Scientist: The surface in question is a stretch of helices and adjoining loops on a hydrogenase maturation protease from Cellvibrionales, covered by a 75-residue minibinder.

The target is: MHFVRDTLPQTEYRKRRRAIVKIIALGNRNAGDDGAAIAAAEQLAFDTTPAPEIIFAGRPGTGLLDLLEGNEPVILLDVVQGSGKPGTITILPLSELTQRLAPTAQTSSHGFGPTEVLSLAKALGRTLPEGYFVGIEGEEFQASNAFSTALQQAFLRYVNTIQQMFSRLR

The starting binder is: DDEDELEDMSEEELRRRIRNIRNLMRTLMRMIRSRLRQLAEDGGGDDPLRRMIREFMERFMRAERQYRRLVRMLQ

Colleague: All structures and shifts in binding here are computed, and none is confirmed by measurement.

Scientist: The binder's Glu64, on helix 3, hydrogen-bonds to target Thr62. What does leucine in its place do?

Colleague: Predicted binding is weaker, and no reliable pose emerges. Leucine's side chain cannot hydrogen-bond, which probably explains the loss.

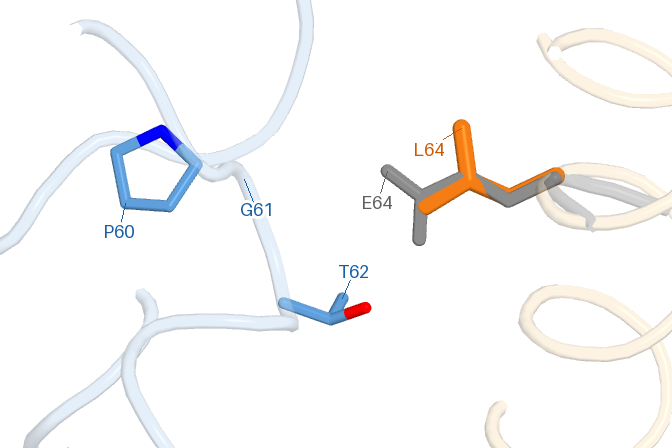
Leucine (orange) in place of Glu64 (gray), overlaid on the earlier pose beside target Pro60, Gly61 and Thr62 (blue). Here and below, any dashes link polar atoms that lie close in one sampled model; the text counts only contacts that most of the models share.

Scientist: And tyrosine in place of Gly44, a binder loop residue with no steady contact?

Colleague: That is predicted to bind more tightly and becomes the current lead. Tyr44 rests against target Lys122 and Ala123, plausibly covering surface that glycine cannot. Binder Arg26 and Met29 also reach target Ser109.

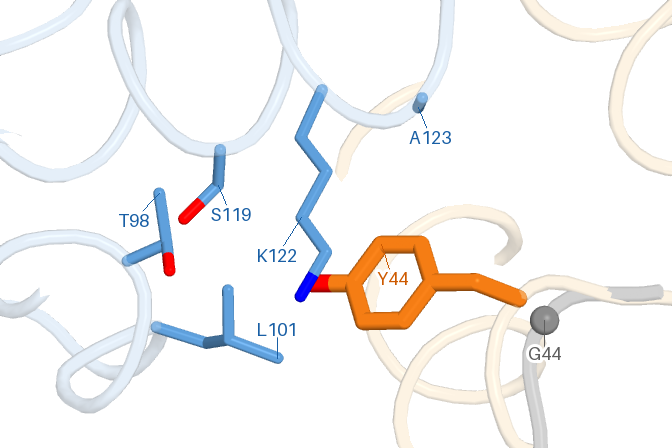
Tyrosine in place of Gly44, near target Lys122 and Ala123.

Scientist: What about isoleucine in place of both Met57 and Phe60? The methionine touches target Phe112 and Leu120, the phenylalanine Thr62 and Phe112.

Colleague: Predicted binding is reduced, with the pose uncertain. Short, branched isoleucine may fit poorly at either position.

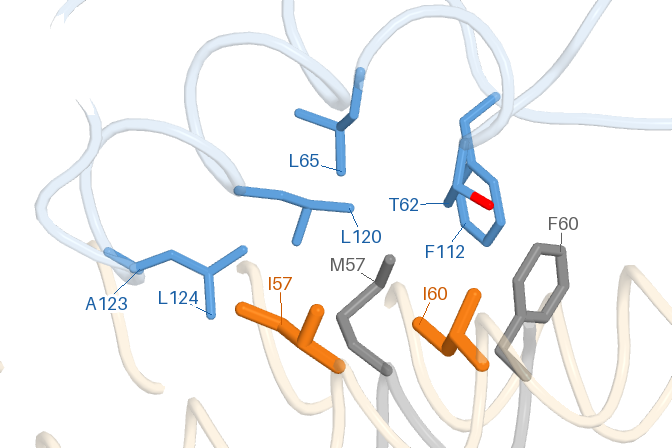
Isoleucine in place of Met57 and Phe60, near target Thr62, Phe112 and Leu120.

Scientist: Next is asparagine in place of Arg37, which lacks steady contacts, and glutamine in place of Arg50, which hydrogen-bonds to target Ala123's backbone.

Colleague: Predicted binding is much weaker, without a dependable pose. Glutamine may be too short for that bond, though either mutation could contribute.

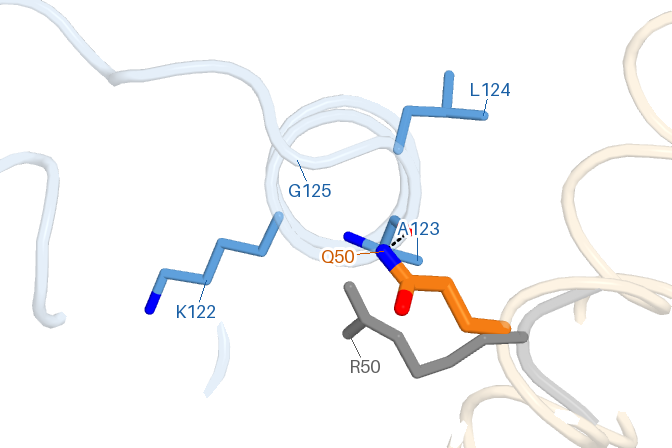
Glutamine in place of Arg50, near target Ala123 and Leu124.

Scientist: How about histidine in place of Arg26, leucine in place of Met29 and alanine in place of Phe60? On the target, the originals respectively touch Ser109, the Ser109 to Phe112 loop, and Thr62 and Phe112.

Colleague: This variant is predicted to bind far more weakly and cannot be placed reliably. Thinner packing around target Phe112 is one plausible cause.

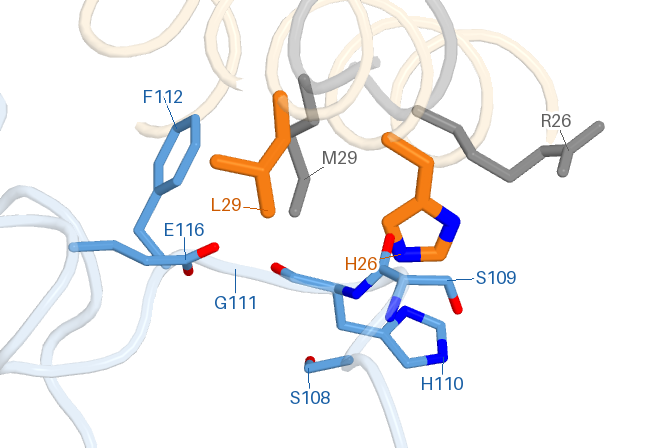
Leucine in place of Met29 and histidine in place of Arg26, overlaid on the earlier pose near target Ser109 and Phe112.

Scientist: Take methionine in place of Arg33, which forms a salt bridge with target Glu116, plus glutamine in place of Arg50, the partner of target Ala123.

Colleague: Predicted binding is greatly reduced, and the pose is unresolved. Two polar links are at stake, so their effects cannot be separated.

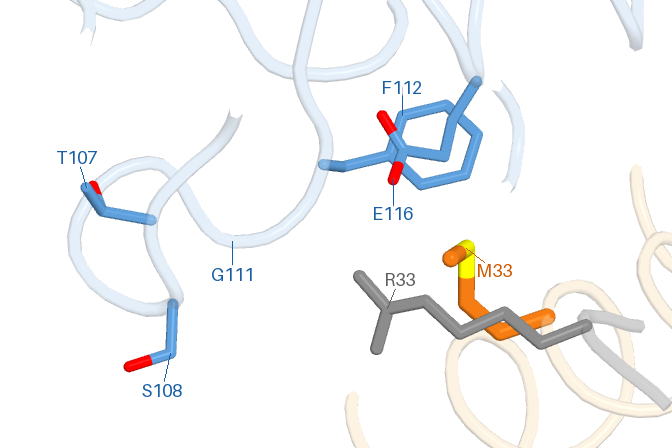
Methionine in place of Arg33, near target Phe112 and Glu116.

Scientist: And glutamine in place of that bridging Arg33, with glutamate in place of Ile53, which grazes target Leu120 and Ala123?

Colleague: Predicted binding is far weaker, with no trustworthy pose. Putting a charge beside those nonpolar residues is probably costly.

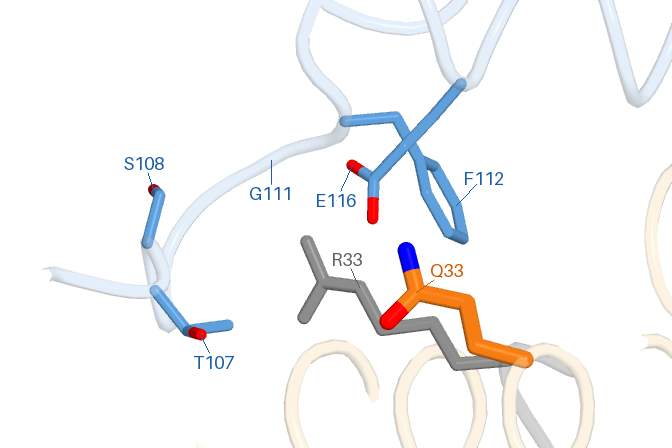
Glutamine in place of Arg33, overlaid on the earlier pose near target Phe112 and Glu116.

Scientist: What about lysine in place of Arg33, opposite target Glu116, and phenylalanine in place of Tyr44, against target Lys122 and Ala123?

Colleague: Predicted binding is about unchanged, so the current lead stays. Lys33 touches target Phe112 and Glu116, and Phe44 meets target Ser119 and Lys122. The tyrosine's hydroxyl seems dispensable.

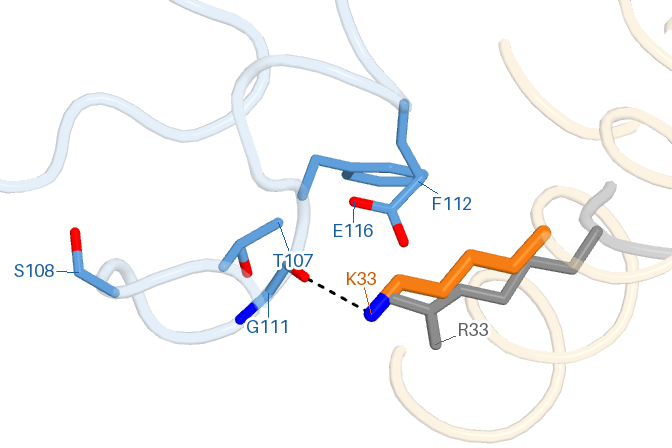
Lysine in place of Arg33, near target Phe112 and Glu116.

Scientist: This round has tyrosine in place of Arg22, which touches target His110, and methionine in place of the salt-bridging Arg33.

Colleague: The pair is predicted to bind much more weakly. Without a credible pose, contacts cannot explain why.

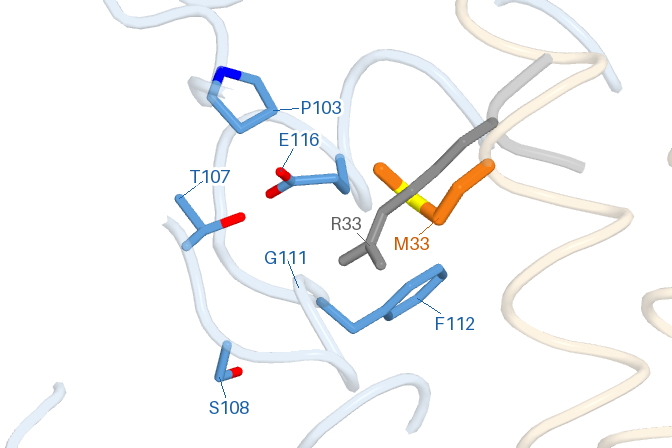
Methionine in place of Arg33, near target Ser108, Phe112 and Glu116.

Scientist: Consider leucine in place of Ala40, which has no steady contact, and histidine in place of both Arg50 and Arg68. These hydrogen-bond to the target backbone at Ala123 and Pro60, respectively.

Colleague: Predicted binding is sharply reduced, leaving the placement uncertain. Histidine may lack the reach for those bonds.

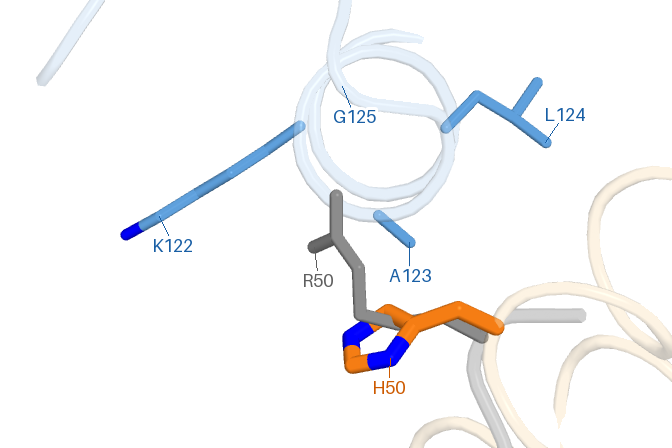
Histidine in place of Arg50, overlaid on the earlier pose near target Ala123.

Scientist: What of leucine in place of Ile53, which skims target Leu120 and Ala123, and tyrosine in place of Phe60, against target Thr62 and Phe112?

Colleague: Predicted binding is stronger, and both mutations join the current lead. Leu53 settles against target Leu120 and Leu124, while Tyr60 keeps the ring's contacts and binder Glu64 gains a bond to target Thr62's backbone. A snugger fit may outweigh a few contacts lost elsewhere, but neither mutation is isolated.

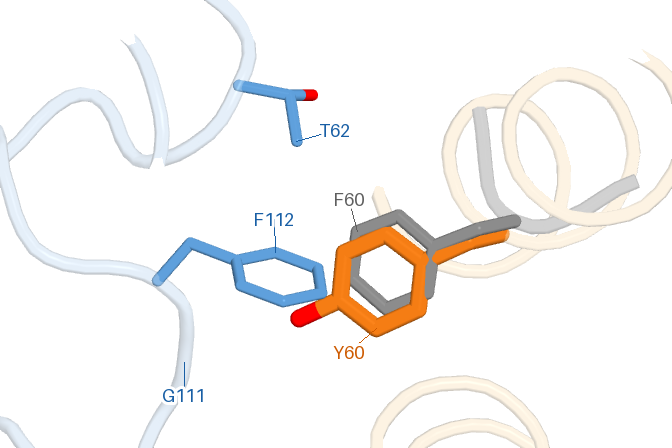
Tyrosine in place of Phe60, near target Thr62 and Phe112.

Scientist: Now methionine in place of Arg33, isoleucine in place of Leu36 and alanine in place of Asp42. Arg33 bridges to target Glu116, touches Phe112 and bonds to Ser108's backbone. Binder Leu36 touches target Ser119 and Leu120, while binder Asp42 has no steady partner.

Colleague: Predicted binding is improved, and all three are carried forward. Met33 lies against target Glu116, and Ile36 adds target Ala123. The salt bridge appears dispensable here, perhaps offset by nonpolar packing. The earlier Met33 variants had different companions and a different lead.

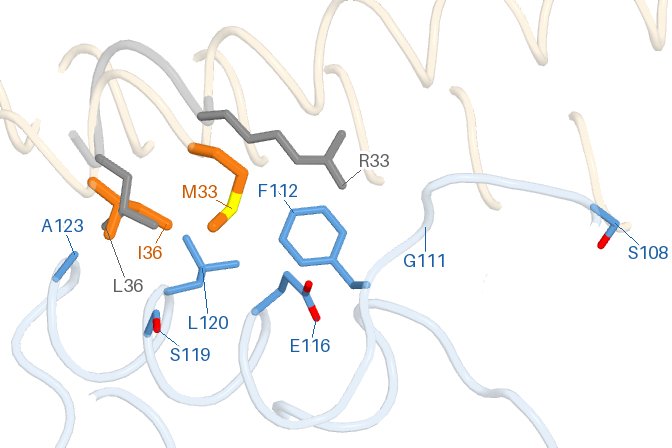
Methionine in place of Arg33 and isoleucine in place of Leu36, near target Glu116, Leu120 and Ala123.

Scientist: And methionine in place of Ile32, lysine in place of Arg54 and glycine in place of Met57? The originals respectively touch target Phe112, Leu124 (faintly) and Leu120.

Colleague: That is predicted to bind far more weakly, with no settled pose. Glycine removes a side chain and can destabilize helices, making it a plausible suspect.

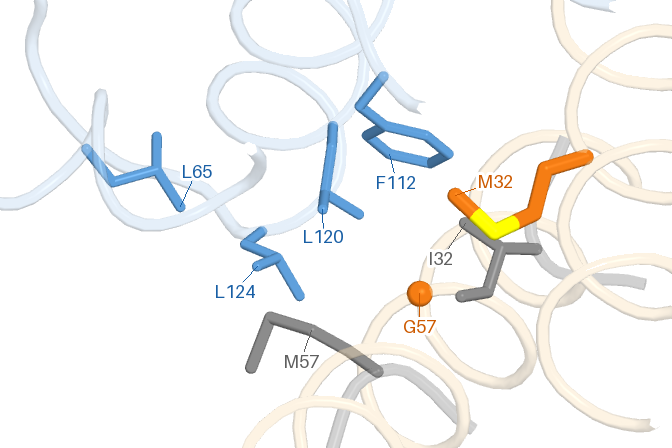
Methionine in place of Ile32 and glycine in place of Met57, near target Phe112 and Leu120.

Scientist: How about alanine in place of Arg26, which brushes target Ser108?

Colleague: Predicted binding is essentially unchanged, and the current lead stands. Alanine brushes the same residue, suggesting the long side chain adds little.

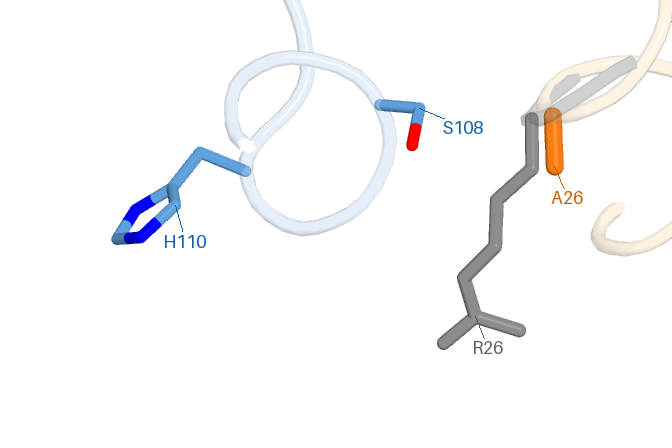
Alanine in place of Arg26, near target Ser108 and His110.

Scientist: Next, serine in place of Arg50, which holds target Ala123 and Leu124, and tryptophan in place of Tyr60, against target Thr62 and Phe112.

Colleague: Predicted binding is much weaker, and the arrangement is unclear. Serine probably cannot reach the target backbone as arginine does.

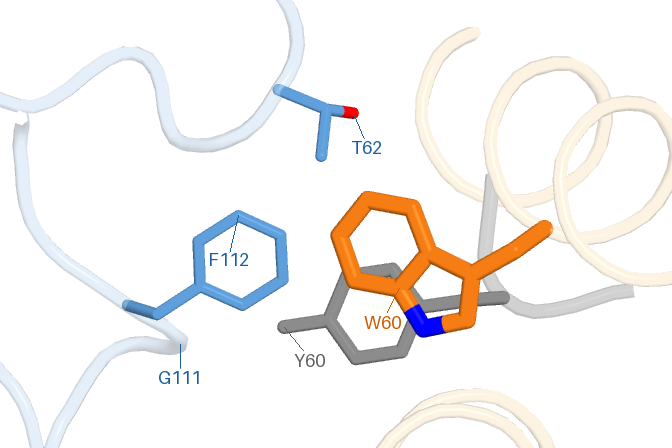
Tryptophan in place of Tyr60, near target Thr62 and Phe112.

Scientist: Suppose that same tryptophan in place of Tyr60 comes with lysine in place of Met29, which touches target Gly111, Phe112 and Glu116?

Colleague: Predicted binding is roughly unchanged, so neither is kept. Lys29 forms a salt bridge with target Glu116 and bonds to the Ser108 and Gly111 backbones. Trp60 keeps the ring's contacts and bonds to target His110's backbone, but binder Glu64 loses target Thr62, so gains and losses may cancel. This points toward the serine as the previous round's problem.

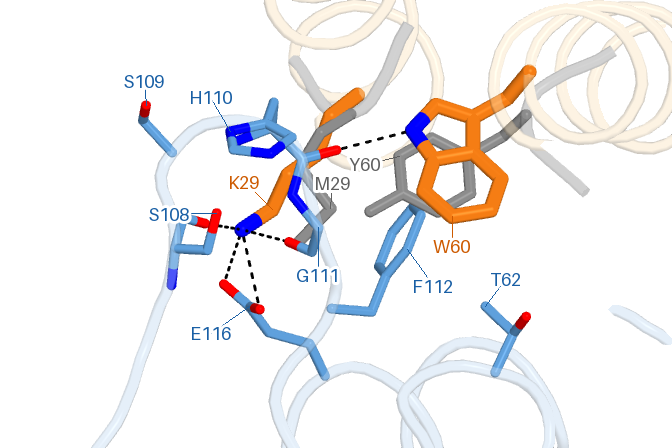
Lysine in place of Met29 and tryptophan in place of Tyr60, near target Thr62, His110 and Glu116.

Scientist: What about methionine in place of Leu53, against target Leu120, Ala123 and Leu124, and isoleucine in place of Tyr60, against target Thr62 and Phe112?

Colleague: Predicted binding is greatly reduced, with no convincing pose. Every variant lacking a ring at binder position 60 loses ground, hinting that it matters, though each carries other mutations.

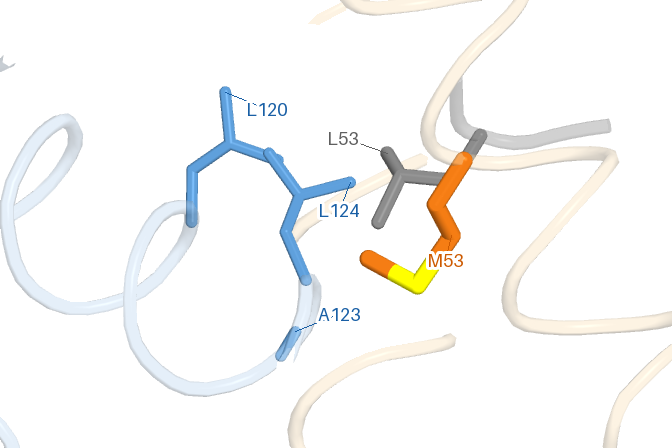
Methionine in place of Leu53, near target Leu120, Ala123 and Leu124.

Scientist: And phenylalanine in place of both Met29 and Arg37? The methionine touches target Gly111, Phe112 and Glu116, and the arginine has no steady contact.

Colleague: This is predicted to bind more tightly and becomes the current lead. Phe29 keeps those contacts and adds target Ala105 and Gln106, while Phe37 reaches target Leu101, Ala102 and Pro103. Together the rings probably bury a wider surface.

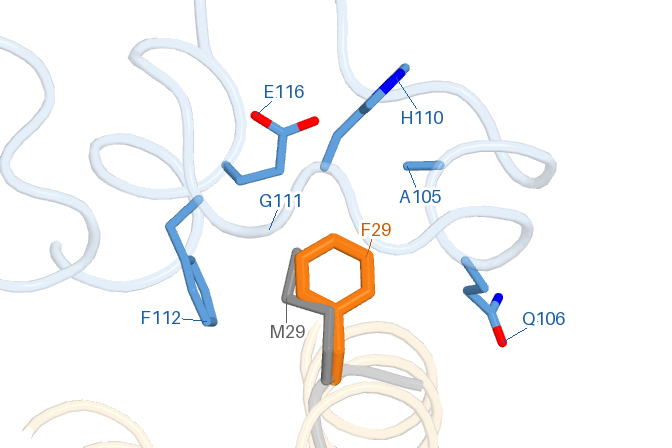
Phenylalanine in place of Met29, near target Ala105, Gln106 and Phe112.

Scientist: Which design is best overall?

Colleague: That one, predicted to bind far more tightly than the start. It carries Phe29, Met33, Ile36, Phe37, Ala42, Tyr44, Leu53 and Tyr60.

Its sequence is: DDEDELEDMSEEELRRRIRNIRNLMRTLFRMIMSRIFQLAEAGYGDDPLRRMLREFMERYMRAERQYRRLVRMLQ

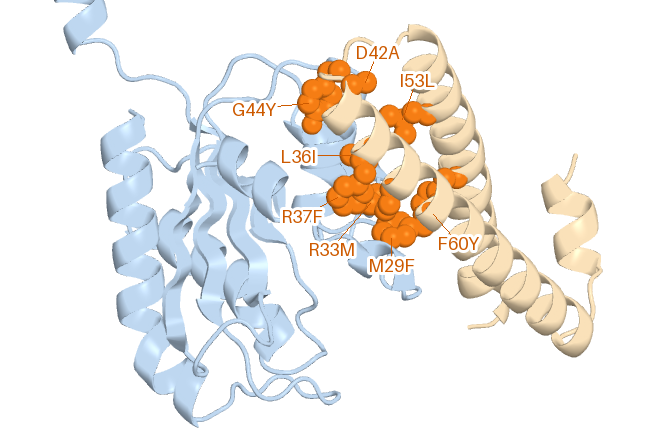
The final complex, with the target pale blue, the binder pale orange and the changed side chains as orange spheres.

Scientist: So what does this target want from a binder?

Colleague: The predictions favor a broad nonpolar face with hydrogen bonds at its edges. Aromatic rings at binder positions 29 and 60, with Ile32 and Met33, surround target Phe112. Binder Ile36, Leu53 and Met57 cover the target helix bearing Leu120, Ala123 and Leu124. Rings at binder positions 37 and 44 extend the coverage, though only the gain at 44 is isolated. At the edges, binder Arg50 and Arg68 bond to the target backbone, and Glu64 to target Thr62.

The predictions disfavor leucine at binder position 64. On the less certain evidence of combined mutations, they also argue against replacing Arg50, removing the ring at 60, putting a charge at 53 or shortening Met57.